# Tuning a minibinder against the copper chaperone PCu(A)C

The target was PCu(A)C from Microbulbifer, a member of a family of bacterial copper chaperones. Its binding site combined a stretch of β-strands with the neighbouring loops, and the binder was a 90-residue miniprotein.

Target sequence: MKTVVNKGLIAAALLLATAGVTFAQGTALEIGGFVRETLPGLSTSAAYLELKNHAREGRSLTGVEIAQSAQALASLHTTVERDGISRMRPVEALAIPAGQSVKMAPGGLHVMLEGVKLRAGDNLSLRLLFANGEIREVVLPVRGLQADSEHHHHHQHG

Starting binder: MELVRLRLIVRYPESSREEVRAVVAALERFPGARSAEEEDGDIVYVAIMFDAPAGVPYDFLPLFPEDAAYRLTRVAPGAPLFPADFRDLR

Predicted structure:
Amino acid sequence: MKTVVNKGLIAAALLLATAGVTFAQGTALEIGGFVRETLPGLSTSAAYLELKNHAREGRSLTGVEIAQSAQALASLHTTVERDGISRMRPVEALAIPAGQSVKMAPGGLHVMLEGVKLRAGDNLSLRLLFANGEIREVVLPVRGLQADSEHHHHHQHG
Amino acid sequence: MELVRLRLIVRYPESSREEVRAVVAALERFPGARSAEEEDGDIVYVAIMFDAPAGVPYDFLPLFPEDAAYRLTRVAPGAPLFPADFRDLR
């Protein structure tokens, strides 16, 4: 009786603690965004994440992987501007401080995708790697470049 | 969404020409689009002029080679494709 109760209690406590921690961490960092379709003749595109950290601890995004392909590469980049001239630069880590949000946008921070073929209307799954060892998978919609400019059907382009 | 006249100038090594031309071809789908290349040894400049909402060009910039530099300008309809100082882009 003592041995069975002890093993059952330990297993139940471990199961509840694991479940509680997993759910809390999953809801504490909210992740969304979108991916741009690839252009004909190219295998490069960009993804734009929005990361909302509701937790009391900061997170540091250190890597991105494309879940559907081991051969495709994903990496963090930003746009740097000096004297009206812009260039792309790699980013080693992106901090998301406790209680704050980071939103990537065209012209700034982005996830560069290489070795991809993406069509508007598809989805892309990314794995986000954090410095604390956490891995989050997110499914992002693929959006067309020209589709955004044509949502104004009643306004003819100029 | 209001269309504006945009000029994008990109400086890149000749080895990246095919990659850059693919991005330029996508931009040429916008109204009023035209482009030209100017070579200076192993360096190429492309100027692309087109009408789009002001934020749209930023979706294309990550697609250019990492070793490229660029300048995006809102211009008047009569502006030249290559301004006199385009080689100052370094």
């Amino acid at each position: 009786m003592k041995t069975v109760v002890n093993k059952g209690l330990i297993a139940a406590a471990l199961l509840l603690a694991t479940a509680g921690v997993t759910f809390a961490q999953g809801t504490a960092l909210e992740i969304g965004g979108f991916v741009r379709e690839t252009l004909p003749g190219l295998s490069t595109s960009a993804a734009y994440l929005e990361l909302k950290n509701h937790a009391r601890e900061g997170r540091s995004l250190t890597g991105v992987e494309i879940a559907q392909s081991a051969q495709a590469l994903a990496s963090l980049h930003t746009t740097v501007e000096r004297d009206g001239i812009s260039r792309m630069r790699p980013v080693e880590a992106l901090a998301i401080p406790a209680g704050q949000s980071v939103k990537m946008a065209p012209g700034g921070l982005h996830v560069m995708l290489e070795g991809v073929k993406l069509r508007a209307g598809d989805n892309l799954s990314l794995r986000l790697l954090f410095a604390n060892g956490e891995i989050r998978e997110v499914v992002l919609p693929v959006r067309g470049l020209q589709a955004d400019s044509e949502h104004h059907h009643h306004h003819q382009h100029g | 969404m209001e269309l504006v006249r945009l000029r994008l100038i990109v400086r890149y090594p000749e080895s990246s020409r095919e990659e850059v031309r693919a991005v330029v071809a996508a931009l040429e789908r916008f109204p009023g689009a035209r482009s030209a290349e100017e070579e200076d040894g192993d360096i190429v400049y492309v100027a692309i002029m087109f009408d789009a909402p002001a934020g749209v060009p930023y979706d294309f910039l990550p697609l250019f080679p990492e070793d490229a530099a660029y300048r995006l300008t809102r211009v008047a309809p009569g502006a030249p494709l290559f301004p006199a100082d385009f080689r100052d882009l370094r």

All structures and outcomes here were computed predictions, and none was measured at the bench.

In the starting model, the binder's helix 1 lay against the target loop carrying Leu39 and Leu42. Helix 2 crossed the site, reaching target Arg36, Ala46, Met88, Pro106 and His110. Strand 4 and the binder's tail ran beside the target strand from Ile85 to Met88.

Each round made one or two swaps in the parent, meaning the best design so far. A variant became the new parent only if its predicted affinity was higher.

## The two helices and the tail

Round 1 combined F30Y, in the loop after helix 1, with Y58L in helix 2, and predicted affinity was about the same. Binder Tyr58 had rested against target Pro106 and Gly107, whereas leucine only grazed Pro106. Tyr30 reached target Ala147, where Phe30 had lacked a steady partner, and binder Asp59 gained a backbone hydrogen bond to target Tyr48. Gains and losses may have cancelled, but neither swap was tested alone. The parent stayed.

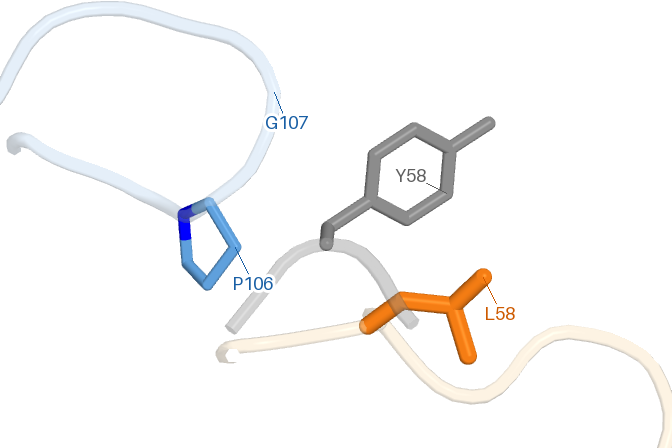
Y58L beside target Pro106 and Gly107, with the old side chain in gray, the new one in orange and target residues in blue. Each close-up shows one of several predicted models, with close polar atoms joined by dashes; only those that persist from model to model count as bonds in the text.

Round 2 made R29F in helix 1, which lowered predicted affinity. The arginine had no lasting contact with the target, while the phenylalanine met target Pro40, so the contacts did not explain the drop. One possibility is that this largely exposed position suited a charged side chain better than an oily ring.

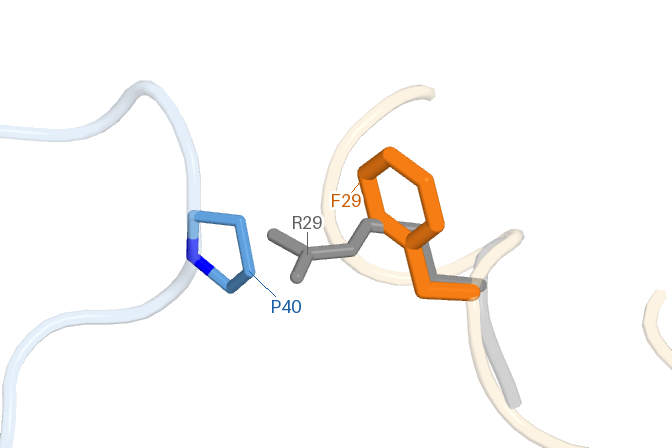
R29F near target Pro40, with the old binder laid onto the new pose.

Round 3 tried D59L in helix 2, and predicted affinity was far lower. Binder Asp59 had formed a salt bridge with target Arg36 and touched Pro106. Leucine touched both but could not pair with the arginine's positive charge. Extra hydrophobic contacts from binder Phe60 and Leu63 did not compensate, which suggested that charge mattered more here than filling space.

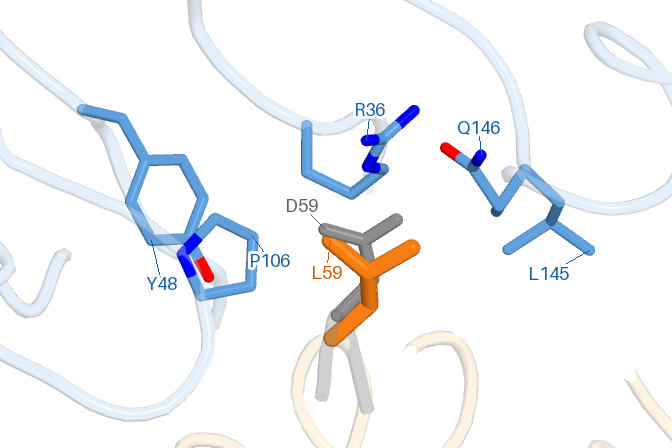
D59L among target Arg36, Tyr48, Pro106, Leu145 and Gln146.

Round 4 changed the binder's C-terminal residue with R90L and gave lower predicted affinity. The backbone of Arg90 had made a hydrogen bond to target Arg87. Leucine lost that bond and settled against target Ile85, which binder Leu89 no longer touched. Because the bond came from the backbone, the side chain probably acted indirectly, by changing how the tail lay.

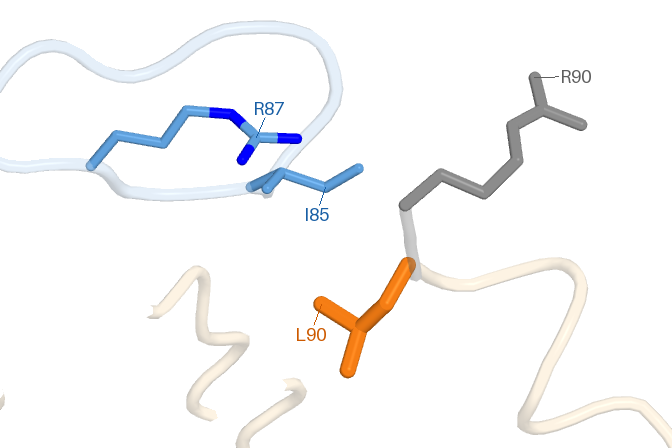
R90L with target Ile85 and Arg87.

In round 5, Y58S in helix 2 lowered predicted affinity. Serine kept the contact with target Pro106 but not Gly107, and binder Pro62 parted from target Met88. Aromatic rings sit well against proline and the exposed backbone of glycine, so a small polar group probably covered too little of this loop.

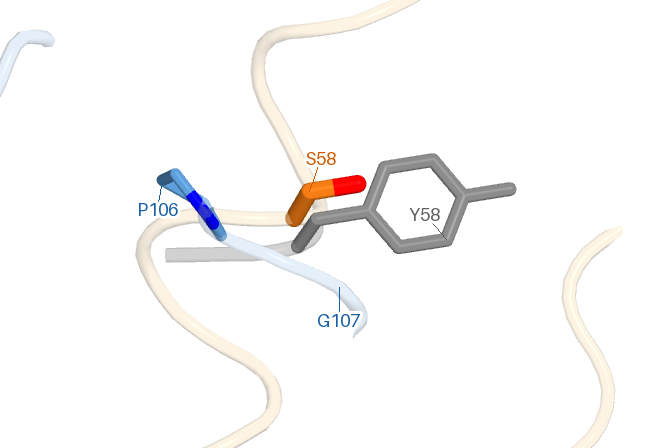
Y58S next to target Pro106 and Gly107.

Round 6 returned to the tail with R90F, and predicted affinity came out lower. Like leucine, phenylalanine took over target Ile85 from binder Leu89 and gave up the backbone bond to target Arg87. In both variants, binder Pro62 also lost target Met88. The repeated pattern suggested that a hydrophobic end drew the tail into a less favourable position.

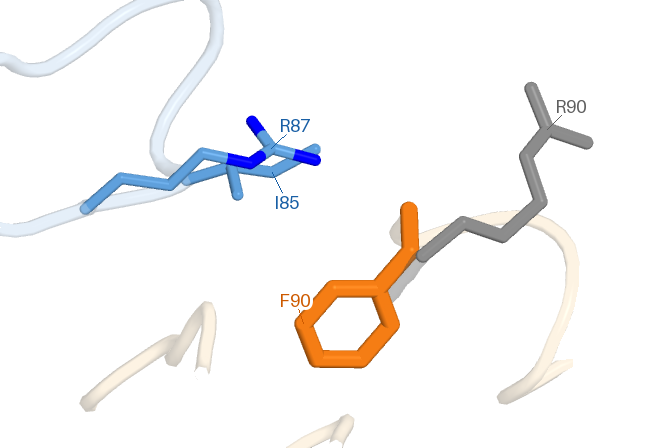
R90F alongside target Ile85 and Arg87.

Round 7 paired A22R in helix 1 with L89V in the tail, and predicted affinity was higher. Binder Ala22 had touched target Leu42, and the longer arginine reached Gly41 as well. Valine preserved the contact that Leu89 had made with target Ile85. The binder also shifted on the target, so the gain may have come from a better overall fit, and neither swap could be credited separately. Both were carried forward.

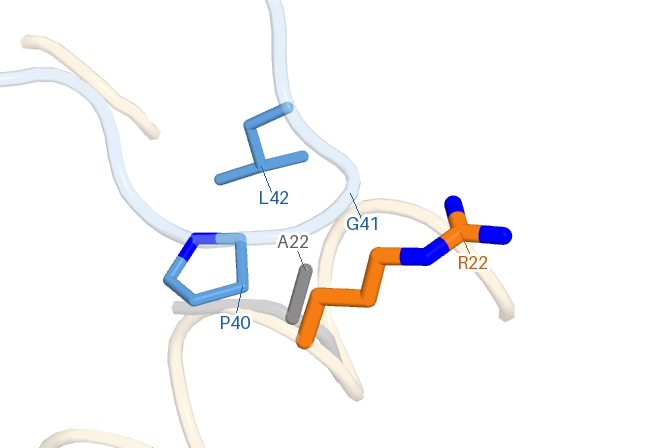
A22R by target Pro40, Gly41 and Leu42.

Round 8 brought together R29H in helix 1 and L61K in helix 2, with far lower predicted affinity. His29 only brushed target Pro40, where arginine had made no steady contact. Leu61 had skimmed target Met88, while lysine lay against both Met88 and Arg87, and the binder moved. Placing a positive charge near the target's arginine was a plausible cost, although the histidine could have contributed too.

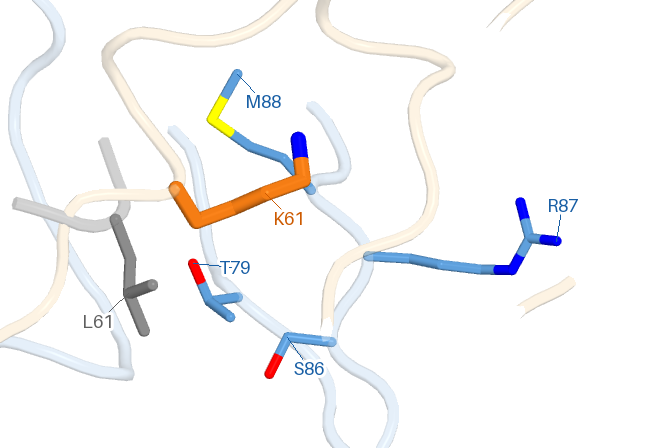
L61K among target Thr79, Ser86, Arg87 and Met88.

## The paired strands

Round 9 introduced A69S in strand 4 and raised predicted affinity. Serine lay against target Arg87, as alanine had, but its hydroxyl offered that polar neighbour a possible hydrogen bond at little cost in bulk. Elsewhere, binder Arg71 bonded to the backbone of target Asp83, and binder Arg29 and Leu63 met target Pro40 and Leu42, respectively. The benefit may therefore have been spread across the interface. Ser69 joined the parent.

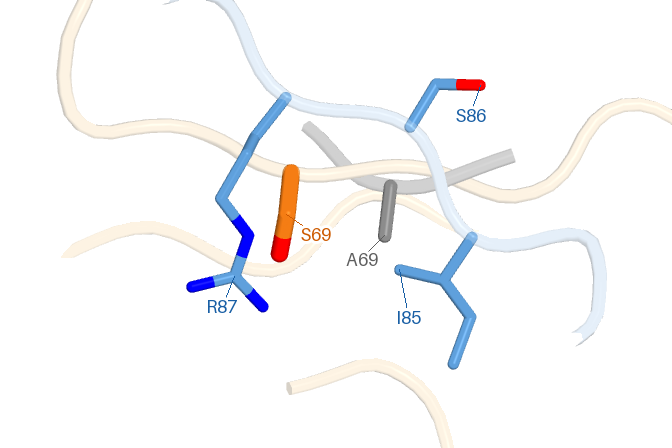
A69S beside target Ile85, Ser86 and Arg87.

Round 10 changed the next strand residue with Y70I, and predicted affinity was higher. The backbone hydrogen bond to target Ser86 survived, although the tyrosine's additional contact with that residue disappeared. Binder Phe30 gained target Leu39, and Tyr58 regained target Pro106 and Gly107, while binder Asp59 lost a bond to the Gly107 backbone. Isoleucine branches at its β-carbon and favours strands, so it may have steadied the pairing. The swap was kept.

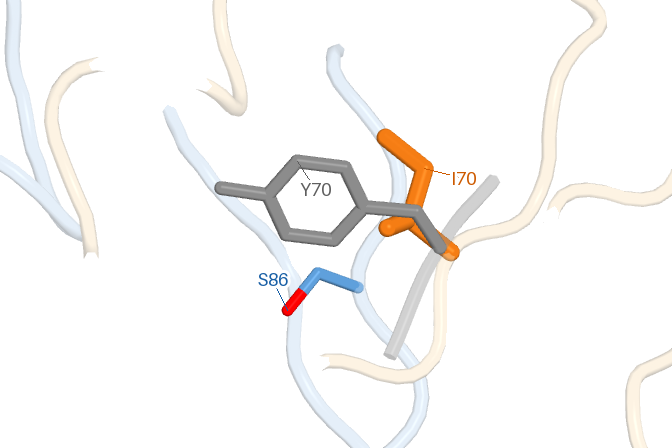
Y70I opposite target Ser86.

## Helix 2 and its surroundings

Round 11 put proline into helix 2 with D59P, which gave lower predicted affinity. The salt bridge to target Arg36 and the contact with Pro106 were gone, and the proline touched target Leu145 instead. Proline also restricts the backbone, but the missing negative charge was the simplest explanation it shared with leucine at this position.

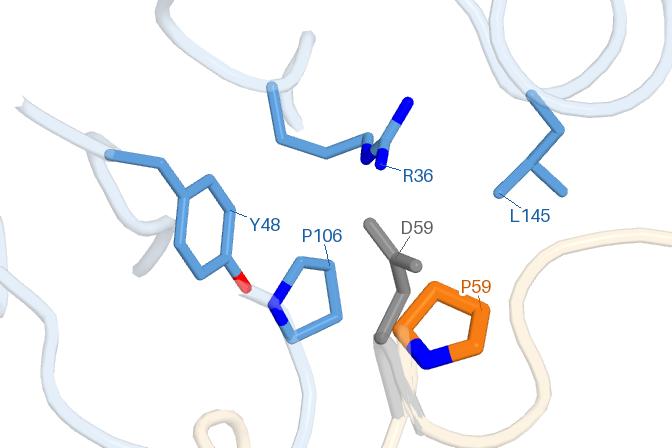
D59P with target Arg36, Tyr48, Pro106 and Leu145.

With F60H in helix 2, round 12 produced far lower predicted affinity. Phe60 had no steady target contact in the parent. Histidine made a hydrogen bond to target Glu81 and met Pro106 and Gly107, but the binder had repositioned: its Tyr58 left those loop residues, and its Asp59 came close to the like charge of target Glu81. The phenylalanine may have helped hold the binder's own structure in place, a role that a list of interface contacts would miss.

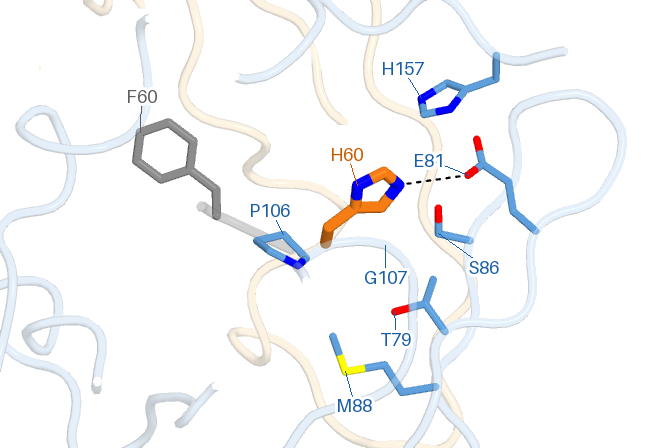
F60H near target Glu81, Pro106 and Gly107, with the old binder superimposed on the new pose.

Round 13 trimmed the strand 4 residue with I70V and left predicted affinity essentially unchanged. Valine kept the backbone bond to target Ser86, while target Met88 exchanged contact with binder Leu61 for Glu66. Valine is also β-branched, so the tie fitted the idea that this position mainly supported the strand. The parent retained isoleucine.

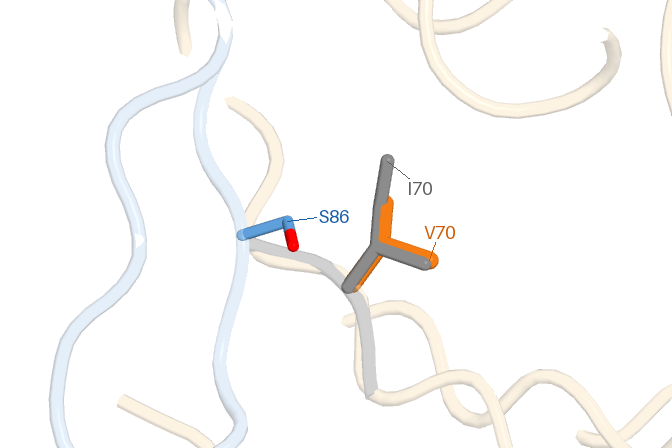
I70V across from target Ser86.

Round 14 enlarged a helix 2 residue with L63F, and predicted affinity fell. Leucine had touched target Leu42, while phenylalanine also reached Leu39, Thr44, Ser45 and Leu145. However, the binder shifted, and its Ala26, Arg29 and Phe30 lost their contacts with target Leu42, Pro40 and Leu39, respectively. The larger ring seemed to gain its own contacts at the expense of its neighbours.

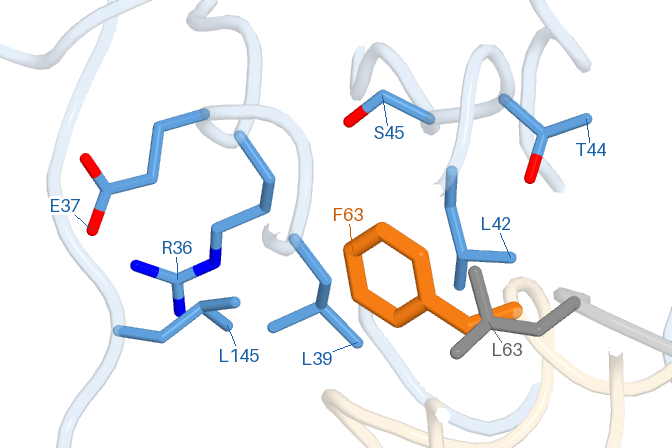
L63F among target Leu39, Leu42, Thr44, Ser45 and Leu145.

Round 15 tested D59A in helix 2, and predicted affinity was lower. Alanine made only glancing contact with target Arg36, Tyr48, Pro106 and Leu145, and no contacts changed elsewhere. This was the cleanest evidence for the salt bridge, since alanine removed it without adding leucine's bulk or proline's rigidity.

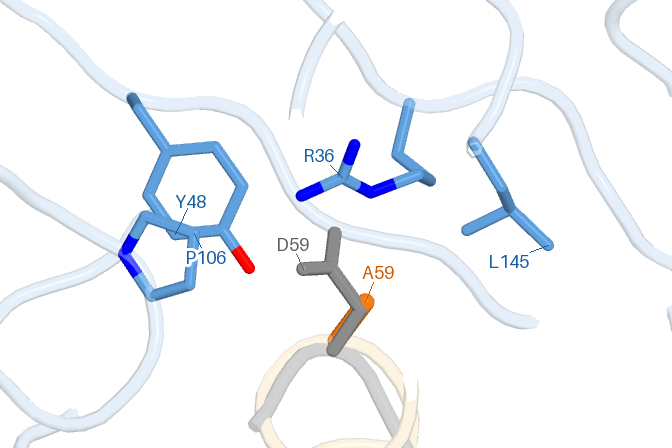
D59A near target Arg36, Tyr48, Pro106 and Leu145.

Round 16 made L27Y in helix 1, and predicted affinity was much lower. Leucine had been at the fringe of target Leu39, and tyrosine found no stable partner on the target. Binder Phe30, Val56 and Pro62 lost contacts with target Leu39, Leu145 and Met112, respectively. Such scattered losses suggested that the larger, more polar side chain disturbed the binder's internal packing.

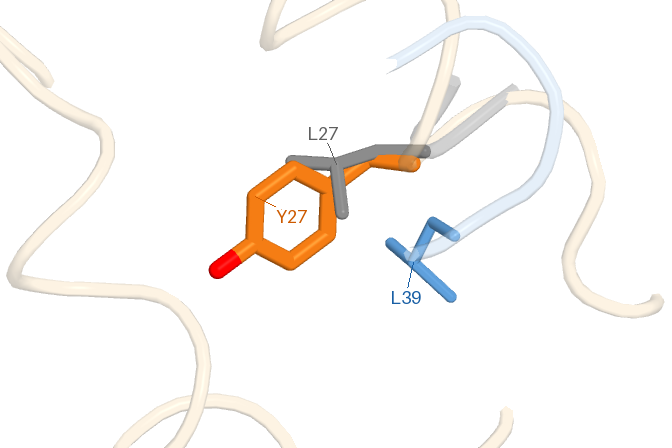
L27Y near target Leu39.

## The whole interface

The best design came from round 10. It carried A22R, L89V, A69S and Y70I, its interface was modelled with confidence, and its predicted affinity was far higher than that of the starting binder.

Final binder: MELVRLRLIVRYPESSREEVRRVVAALERFPGARSAEEEDGDIVYVAIMFDAPAGVPYDFLPLFPEDASIRLTRVAPGAPLFPADFRDVR

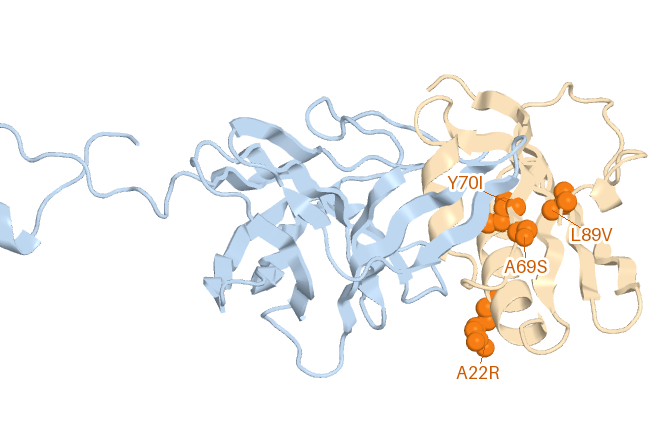
The final complex, with the target in pale blue, the binder in pale orange and the side chains that differ from the start as orange spheres.

In helix 2, the predictions favoured a negative charge at binder position 59, facing target Arg36, since every replacement of the aspartate lowered predicted affinity. They preferred tyrosine to serine at 58, over target Pro106 and Gly107, with leucine tolerated alongside F30Y. Binder Pro62 nestled among target Ala46, Met88, His110 and Met112, and Glu66 formed hydrogen bonds with target His77 and Arg89, but neither position was varied.

Along the target strand, the models favoured a small polar residue at binder position 69, where serine made a hydrogen bond to target Arg87 in the final complex. They preferred a β-branched residue at 70, pairing through its backbone with target Ser86, and arginine over a hydrophobic residue at 90. Binder Ala26, Arg29, Phe30 and Leu63 covered the target loop from Leu39 to Leu42. Arg22 no longer made a steady contact, so its contribution remained uncertain.

The predictions argued against larger aromatic rings at binder positions 27 and 63, phenylalanine at 29, histidine at 60 and, less certainly, lysine at 61. Several of those swaps added local contacts and still lowered predicted affinity. What the models favoured for this target was a binder that held the salt bridge, the strand pairing and the hydrophobic loop contacts at the same time.